User: How does a binder cover a surface where oily side chains lie among many acidic ones? My target is a PepSY domain-containing protein, and my starting design is an 81-residue minibinder.

Target sequence: MYGNYYHVPGPMTRQRVSMQQAQEIALARVPGQIVHVDMDLEHGVLVYEIFILTSDNRLFEVEILAKSGRILKVEEEDDAD

Starting binder: SPKALEQAITKRRILLLMKHWRKKAIKRLARGDSIPAVAQHVENLMASIRKNLGSRIDPAELERLFADFRKDINAILKAAQ

Predicted complex (target, then binder):
């Protein structure tokens, strides 16, 4: 017997930050132009990876925990040339 | 000229993104991500570059950068088989 014949969109039990919200969080920390976004699964944890070019031509990666929006890393990519 | 400077800056920004993603590809393969998944992330990066930065660089130069990047990434993917 199937006891779940009535599919009601119930309250979402997962509180997840969207990619759009993650971009807003990243820009508040590192103002600039977002040039690439990605998602990654690091040690079983879903993170957003957001790449921002600042007005002074510096590249930053901001990693944000998808479950909470907590910033896990802000790292400038070095220009080794 | 201002156009030549913008193109040089844009090329540098693209090379920084490619350098970063090359390291990411190696790390993802080392942790066991599938070759098709890593290849898709590389294609997603190139699509982002074309969308966000493509109008600021000579199209022939951009396609040369993409061809060189694909060659480098494909060598890494082949070594991971």
């Amino acid at each position: 017997m199937y006891g779940n014949y009535y599919h009601v969109p119930g309250p979402m039990t997962r509180q997840r930050v969207s990619m759009q919200q993650a971009q807003e969080i990243a820009l508040a920390r590192v103002p600039g132009q977002i040039v690439h976004v990605d998602m990654d699964l690091e040690h079983g944890v879903l993170v957003y990876e957001i790449f921002i070019l600042t007005s002074d031509n510096r590249l930053f990666e901001v990693e944000i925990l998808a479950k909470s929006g907590r910033i896990l890393k802000v790292e400038e990519e070095d220009d080794a040339d | 000229s201002p156009k030549a400077l913008e193109q040089a800056i844009t090329k540098r920004r693209i090379l920084l993104l490619m350098k970063h993603w090359r390291k990411k590809a190696i790390k993802r393969l080392a942790r066991g991500d599938s070759i098709p998944a890593v290849a898709q992330h590389v294609e997603n990066l190139m699509a982002s570059i074309r969308k966000n930065l493509g109008s600021r660089i000579d199209p022939a130069e951009l396609e040369r950068l993409f061809a060189d990047f694909r060659k480098d990434i494909n060598a890494i993917l082949k070594a991971a088989q």

Model: It has to bury the oily groups while leaving each carboxylate either water or a polar partner. Here the binder's first helix lies across the target's strands and an acidic loop, and its second passes target V35, H36 and D38. All the structures and binding outcomes we discuss are computed, not measured. Each variant is compared with the template, meaning the best design so far.

User: Might the L16H, K19R, L45F variant be expected to bind the target more poorly?

Model: Yes, poorer binding is expected. In the first helix, L16 rests against target L59, D78 and D79, which histidine only grazes. Position 19 makes little contact either way, and position 45, in the second helix, still meets target H36. Lost leucine packing may contribute, but the three effects cannot be separated.

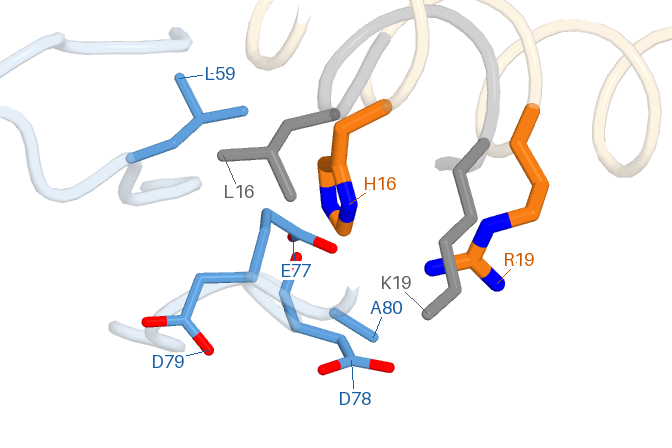
L16H and K19R, with old side chains gray, new ones orange, and target L59, E77, D78, D79 and A80 blue. Each close-up shows one of several predicted models, with close polar atoms joined by dashes; some don't hold up in repeat predictions, and the text doesn't count them.

User: I'm deciding whether to order the R28K, S48N, N52D variant. Does it bind better or worse than the template?

Model: Far worse; predicted binding drops sharply. First-helix R28 forms salt bridges with target D38, D40 and E49, whereas lysine keeps only D40. In the second helix, S48N loses a hydrogen bond to target H36, and N52D loses one to the backbone of target V35. Any of these losses could matter.

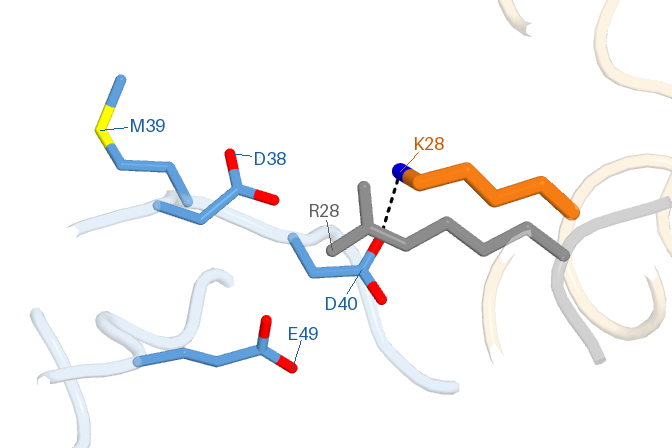
R28K beside target D38, M39, D40 and E49.

User: Would L45V be a gain or a loss for binding?

Model: A predicted gain, so this becomes the template. Both side chains lie against target H36. Elsewhere, binder K19 gains a salt bridge with target E77, and binder H20 reaches target L59. The smaller residue may let the helices settle differently, though its own contact doesn't explain the gain.

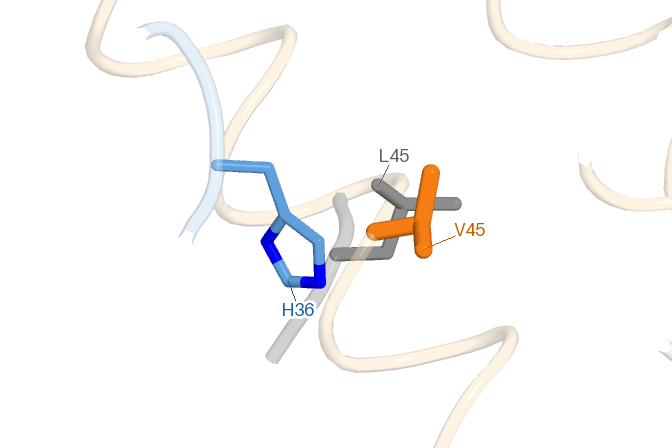
L45V next to target H36.

User: Is the K24S, N44R, V45L variant a weaker or stronger partner for the target?

Model: Weaker, the prediction suggests. Serine loses the salt bridges that first-helix K24 makes with target E49, E61 and E63, while second-helix R44 adds one with target D38. Removing a positive charge among acids could be costly, but V45L also undoes the previous gain.

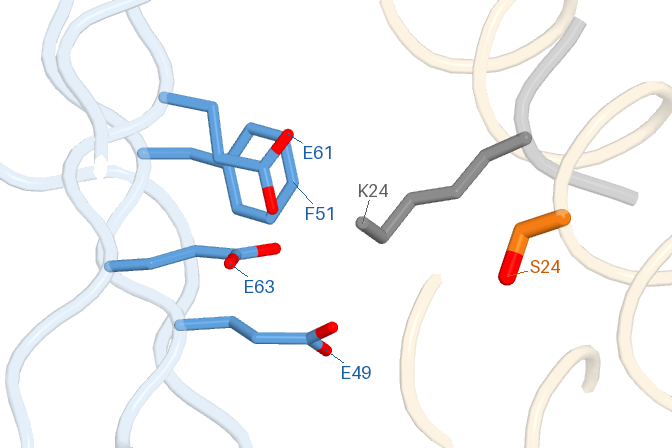
K24S among target E49, F51, E61 and E63.

User: Could S48D give the binder a tighter hold on the target?

Model: No, a much looser hold is predicted. Aspartate keeps serine's hydrogen bond and packing with target H36, but binder K19 loses its bridge to target E77, and binder H20 its hydrogen bond to target E61. Added negative charge may unsettle this particular template on the acidic surface.

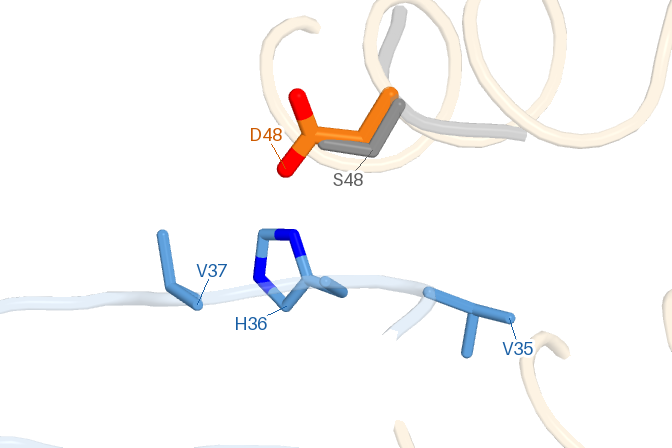
S48D alongside target V35, H36 and V37.

User: Is W21F, V45L, N52V an upgrade over the template?

Model: Yes, it's a predicted upgrade, and all three mutations carry forward. In the first helix, W21 touches target F51, while phenylalanine touches both F51 and H36. V52 trades a hydrogen bond to the target backbone for packing against target Q33 and V35, and L45 still meets target H36. The nonpolar surfaces may fit better together, but no single mutation can take the credit.

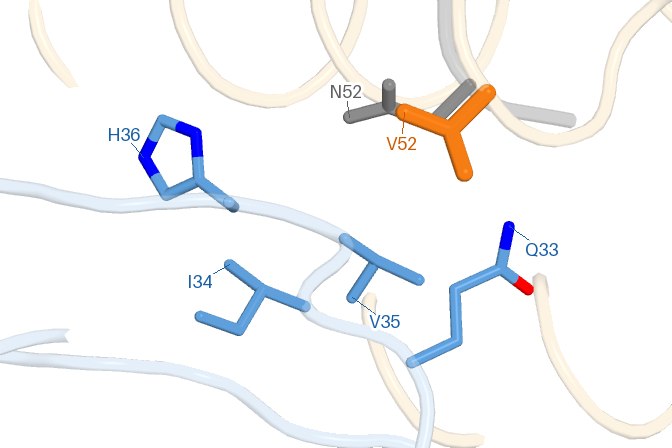
N52V near target Q33, I34, V35 and H36.

User: Might the R13I variant be expected to bind more poorly?

Model: No; it is expected to bind better, and becomes the template. First-helix R13 touches target L53 and hydrogen-bonds to target N57 and the T54 backbone. Isoleucine gives up those bonds and nestles against target L53 and L59. A branched hydrocarbon plausibly suits these leucines better than a charged group that is costly to strip of water.

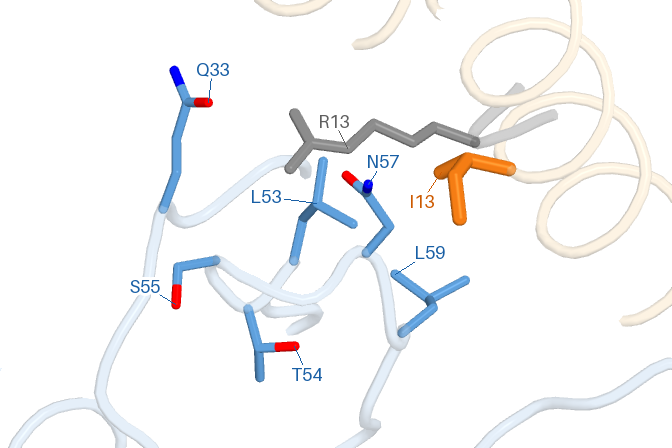
R13I with target Q33, L53, T54, N57 and L59.

User: Before I order it, does the I13R, K24S, H41K variant bind better or worse?

Model: Much worse; modelled binding falls steeply. R13 loses isoleucine's contact with target L59, and S24 loses the bridges lysine now makes to target D40 and E49. Second-helix K41 replaces a hydrogen bond to target D38 with a salt bridge. Reversing the helpful mutation at 13 probably accounts for part of the drop.

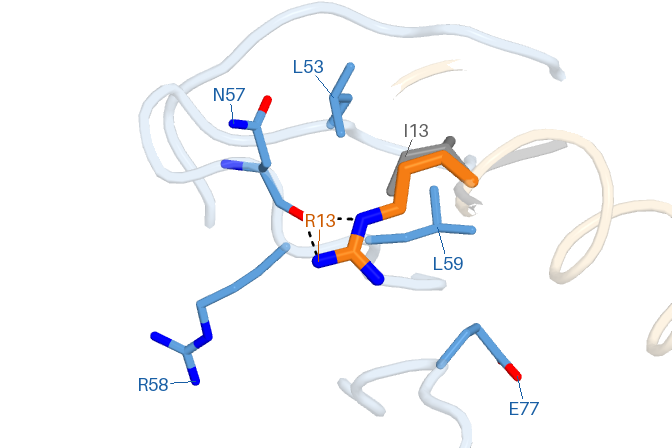
I13R beside target L53, N57, R58, L59 and E77.

User: Would F21Y, K24R, H41K be a gain or a loss?

Model: Neither one, as modelled, so the template stays. The Y21 hydroxyl adds hydrogen bonds to target H36 and D38, R24 bridges target D38 and E49, and K41 also pairs with D38. New polar contacts must repay the loss of bound water, which may be why these bring no net benefit.

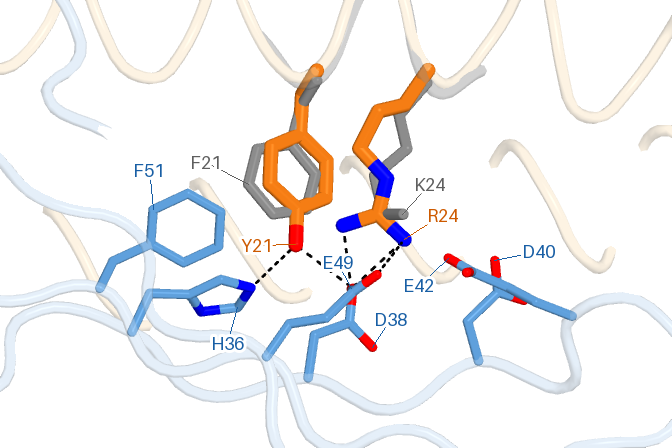
K24R and F21Y facing target H36, D38, D40, E49 and F51.

User: Is the A8E, F21M, S48D variant a weaker or stronger partner?

Model: Apparently neither, going by the prediction. First-helix position 8 has no lasting target contact either way, M21 loses the ring's packing against target H36 and F51, and D48 keeps serine's contacts with H36. S48D alone is very damaging in the earlier template, so its cost seems to depend on the surrounding sequence. The contacts don't settle why.

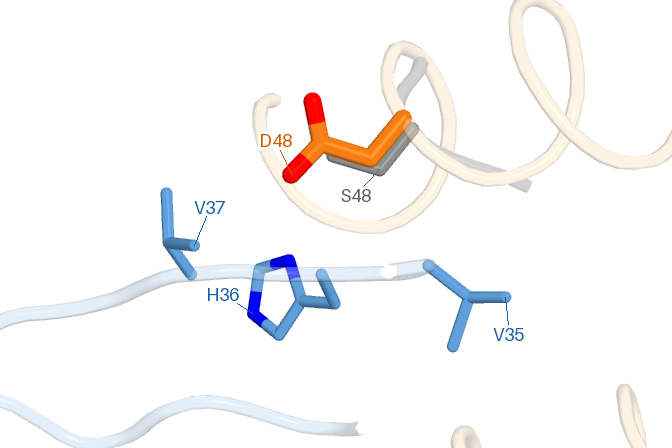
S48D with target V35, H36 and V37.

User: Could R31K give the binder a tighter hold?

Model: No, the computed hold stays similar. At the end of the first helix, either residue bridges target D40 and hydrogen-bonds to the backbone of target L41. A long, positive side chain seems sufficient, and the template keeps arginine.

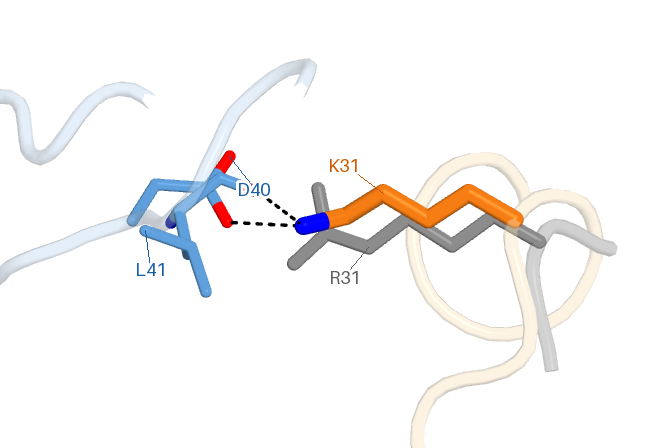
R31K next to target D40 and L41.

User: Is H41L an upgrade over the template?

Model: No, it's predicted to be a sideways move. Leucine cannot make histidine's hydrogen bond to target D38 and only brushes that residue, which suggests the bond is dispensable.

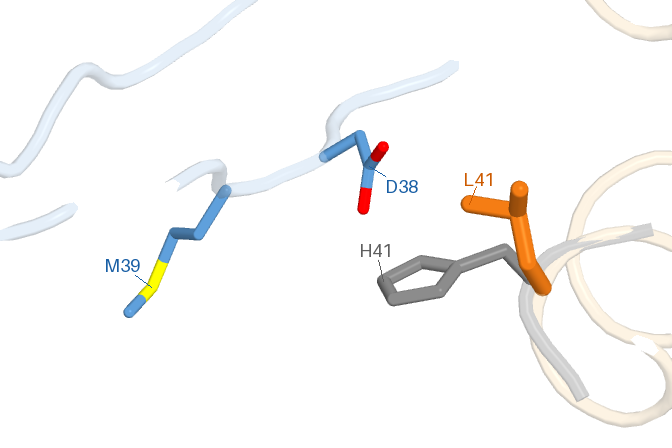
H41L near target D38 and M39.

User: Might the I9S variant be expected to bind more poorly?

Model: No; similar binding is expected. Early in the first helix, I9 leans on target N57, which the shorter serine hardly reaches. This contact with a polar side chain probably contributes little.

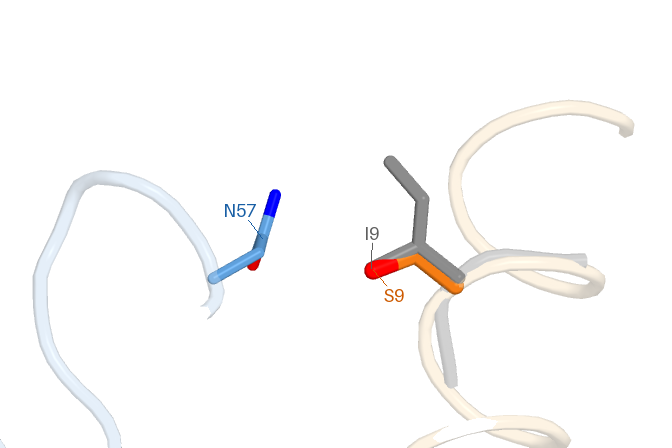
I9S beside target N57.

User: I'm considering ordering H20W. Does it bind better or worse than the template?

Model: Neither, it's predicted to be about the same. First-helix H20 lies against target F51 and hydrogen-bonds to target E77. Tryptophan keeps only F51, and binder F21 loses its packing with target H36 and F51. The larger ring may make up for what it displaces.

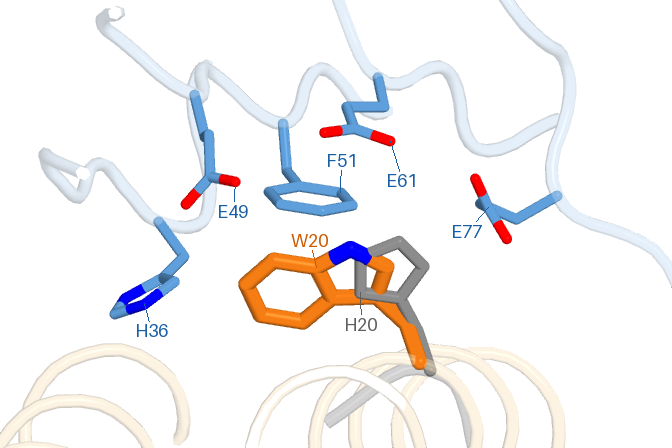
H20W among target H36, E49, F51, E61 and E77.

User: Would L45F be a gain or a loss?

Model: A computed loss. Phenylalanine still meets target H36, but binder F21 loses its contact there, and binder H20 parts from target E77. The extra bulk may crowd the interface. That fits the earlier losing variant containing L45F, as well as valine's gain over the starting design.

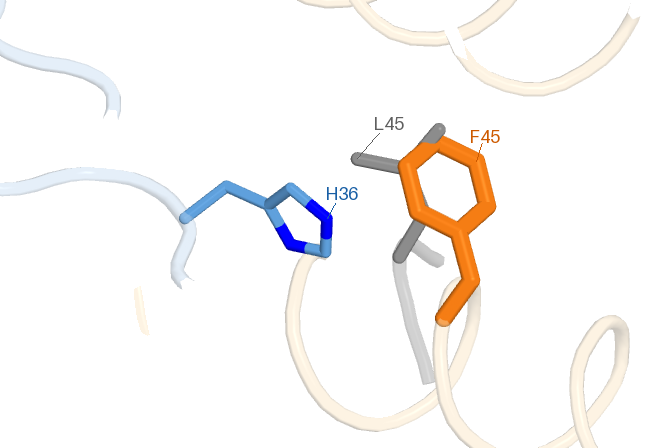
L45F against target H36.

User: Is the H20Y variant a weaker or stronger partner?

Model: Neither, it appears from the model. Tyrosine stays against target F51 and E77, but hydrogen-bonds to target E49 and E61 in place of E77. Exchanging acidic partners seems to be an even trade.

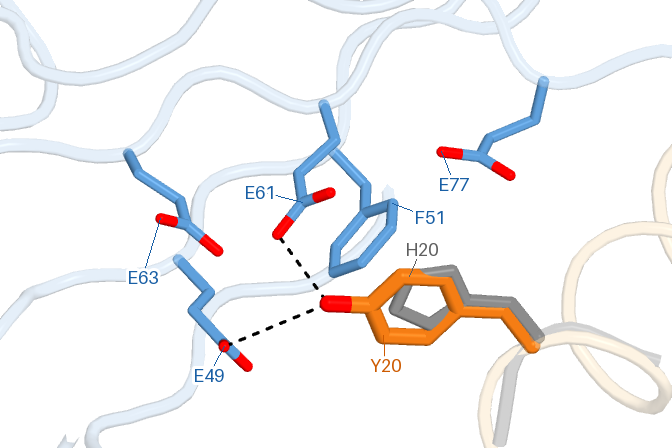
H20Y with target E49, F51, E61, E63 and E77.

User: Could Q7N, K24L, V52N give the binder a tighter hold?

Model: No, the predicted hold stays similar. First-helix position 7 makes no stable target contact before or after. L24 loses the bridges to target D40 and E49, while N52 gains hydrogen bonds with target Q33 and V35, and binder R31 picks up a bridge to target E42. These changes may offset each other; neither K24 nor V52 looks indispensable in this combination.

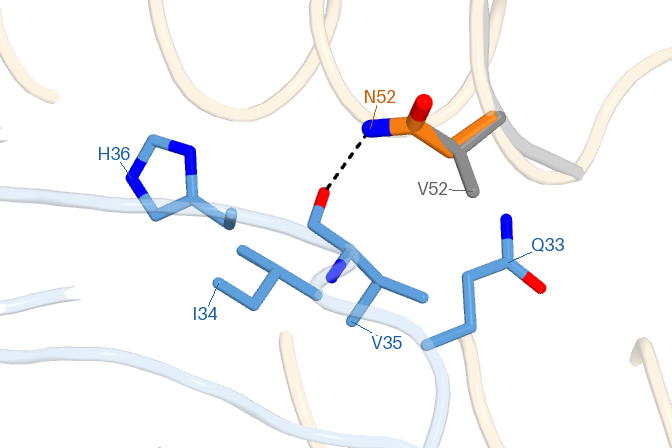
V52N alongside target Q33, I34, V35 and H36.

User: Is I9L, H20N, S48F an upgrade over the template?

Model: No, the model makes it a sideways move. L9 keeps the contact with target N57. N20 preserves histidine's contacts and adds a hydrogen bond to target E61. F48 swaps serine's hydrogen bond for packing along target V35, H36 and V37, while binder F21 loses its packing, so gains and losses may cancel.

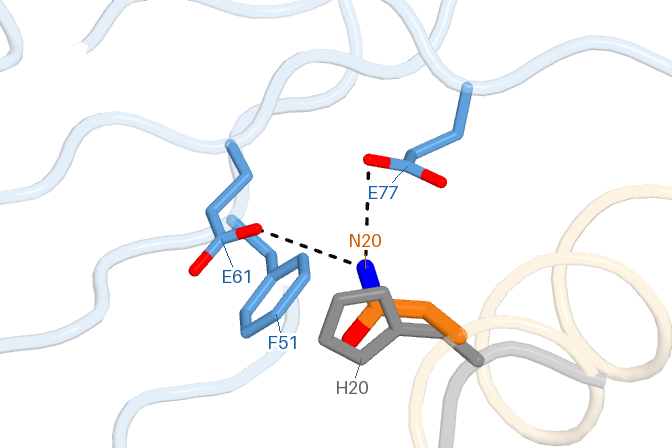
H20N near target F51, E61 and E77.

User: Which design comes out best overall?

Model: The template carrying R13I, W21F and N52V, with position 45 back at its original leucine. It is predicted to bind far better than the starting design, and its interface is modelled with confidence.

Final binder: SPKALEQAITKRIILLLMKHFRKKAIKRLARGDSIPAVAQHVENLMASIRKVLGSRIDPAELERLFADFRKDINAILKAAQ

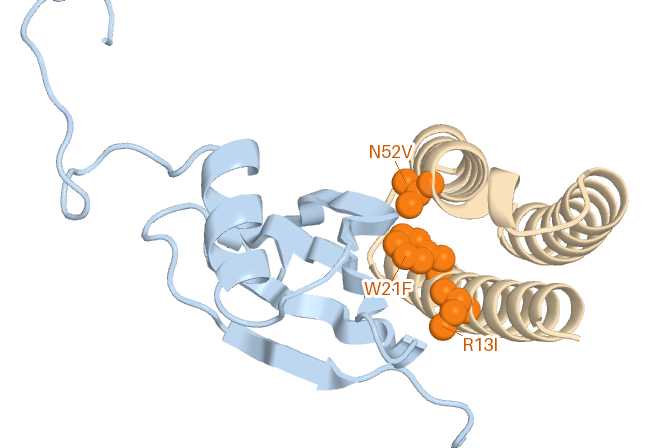
The whole final complex, with the target pale blue, the binder pale orange, and side chains that differ from the start as orange spheres.

User: What does this target want from a binder?

Model: The predictions favor nonpolar packing on the target's strands, flanked by positive charges. The clearest single lesson is isoleucine over arginine at binder position 13, against target L53 and L59. Binder L17 and F21 cover target F51, and binder V52 and L53 cover target V35, although F21 and V52 arrive together and each can be replaced in some combinations.

For the target's acids, the favored design has R12 facing D79, and K24, R28 and R31 facing the cluster of D38, D40 and E49. Lysine serves equally at 31. Keeping R28 and a positive residue at 24 is prudent, though the evidence comes from combined mutations. Binder positions 9, 20 and 41 tolerate varied side chains, and extra hydrogen bonds don't reliably improve predicted binding.

Beside target H36, the predictions favor leucine or valine at binder position 45 and argue against phenylalanine. Serine is a safe choice at 48, where aspartate is risky: it is tolerated in one combination but sharply lowers predicted binding when introduced alone.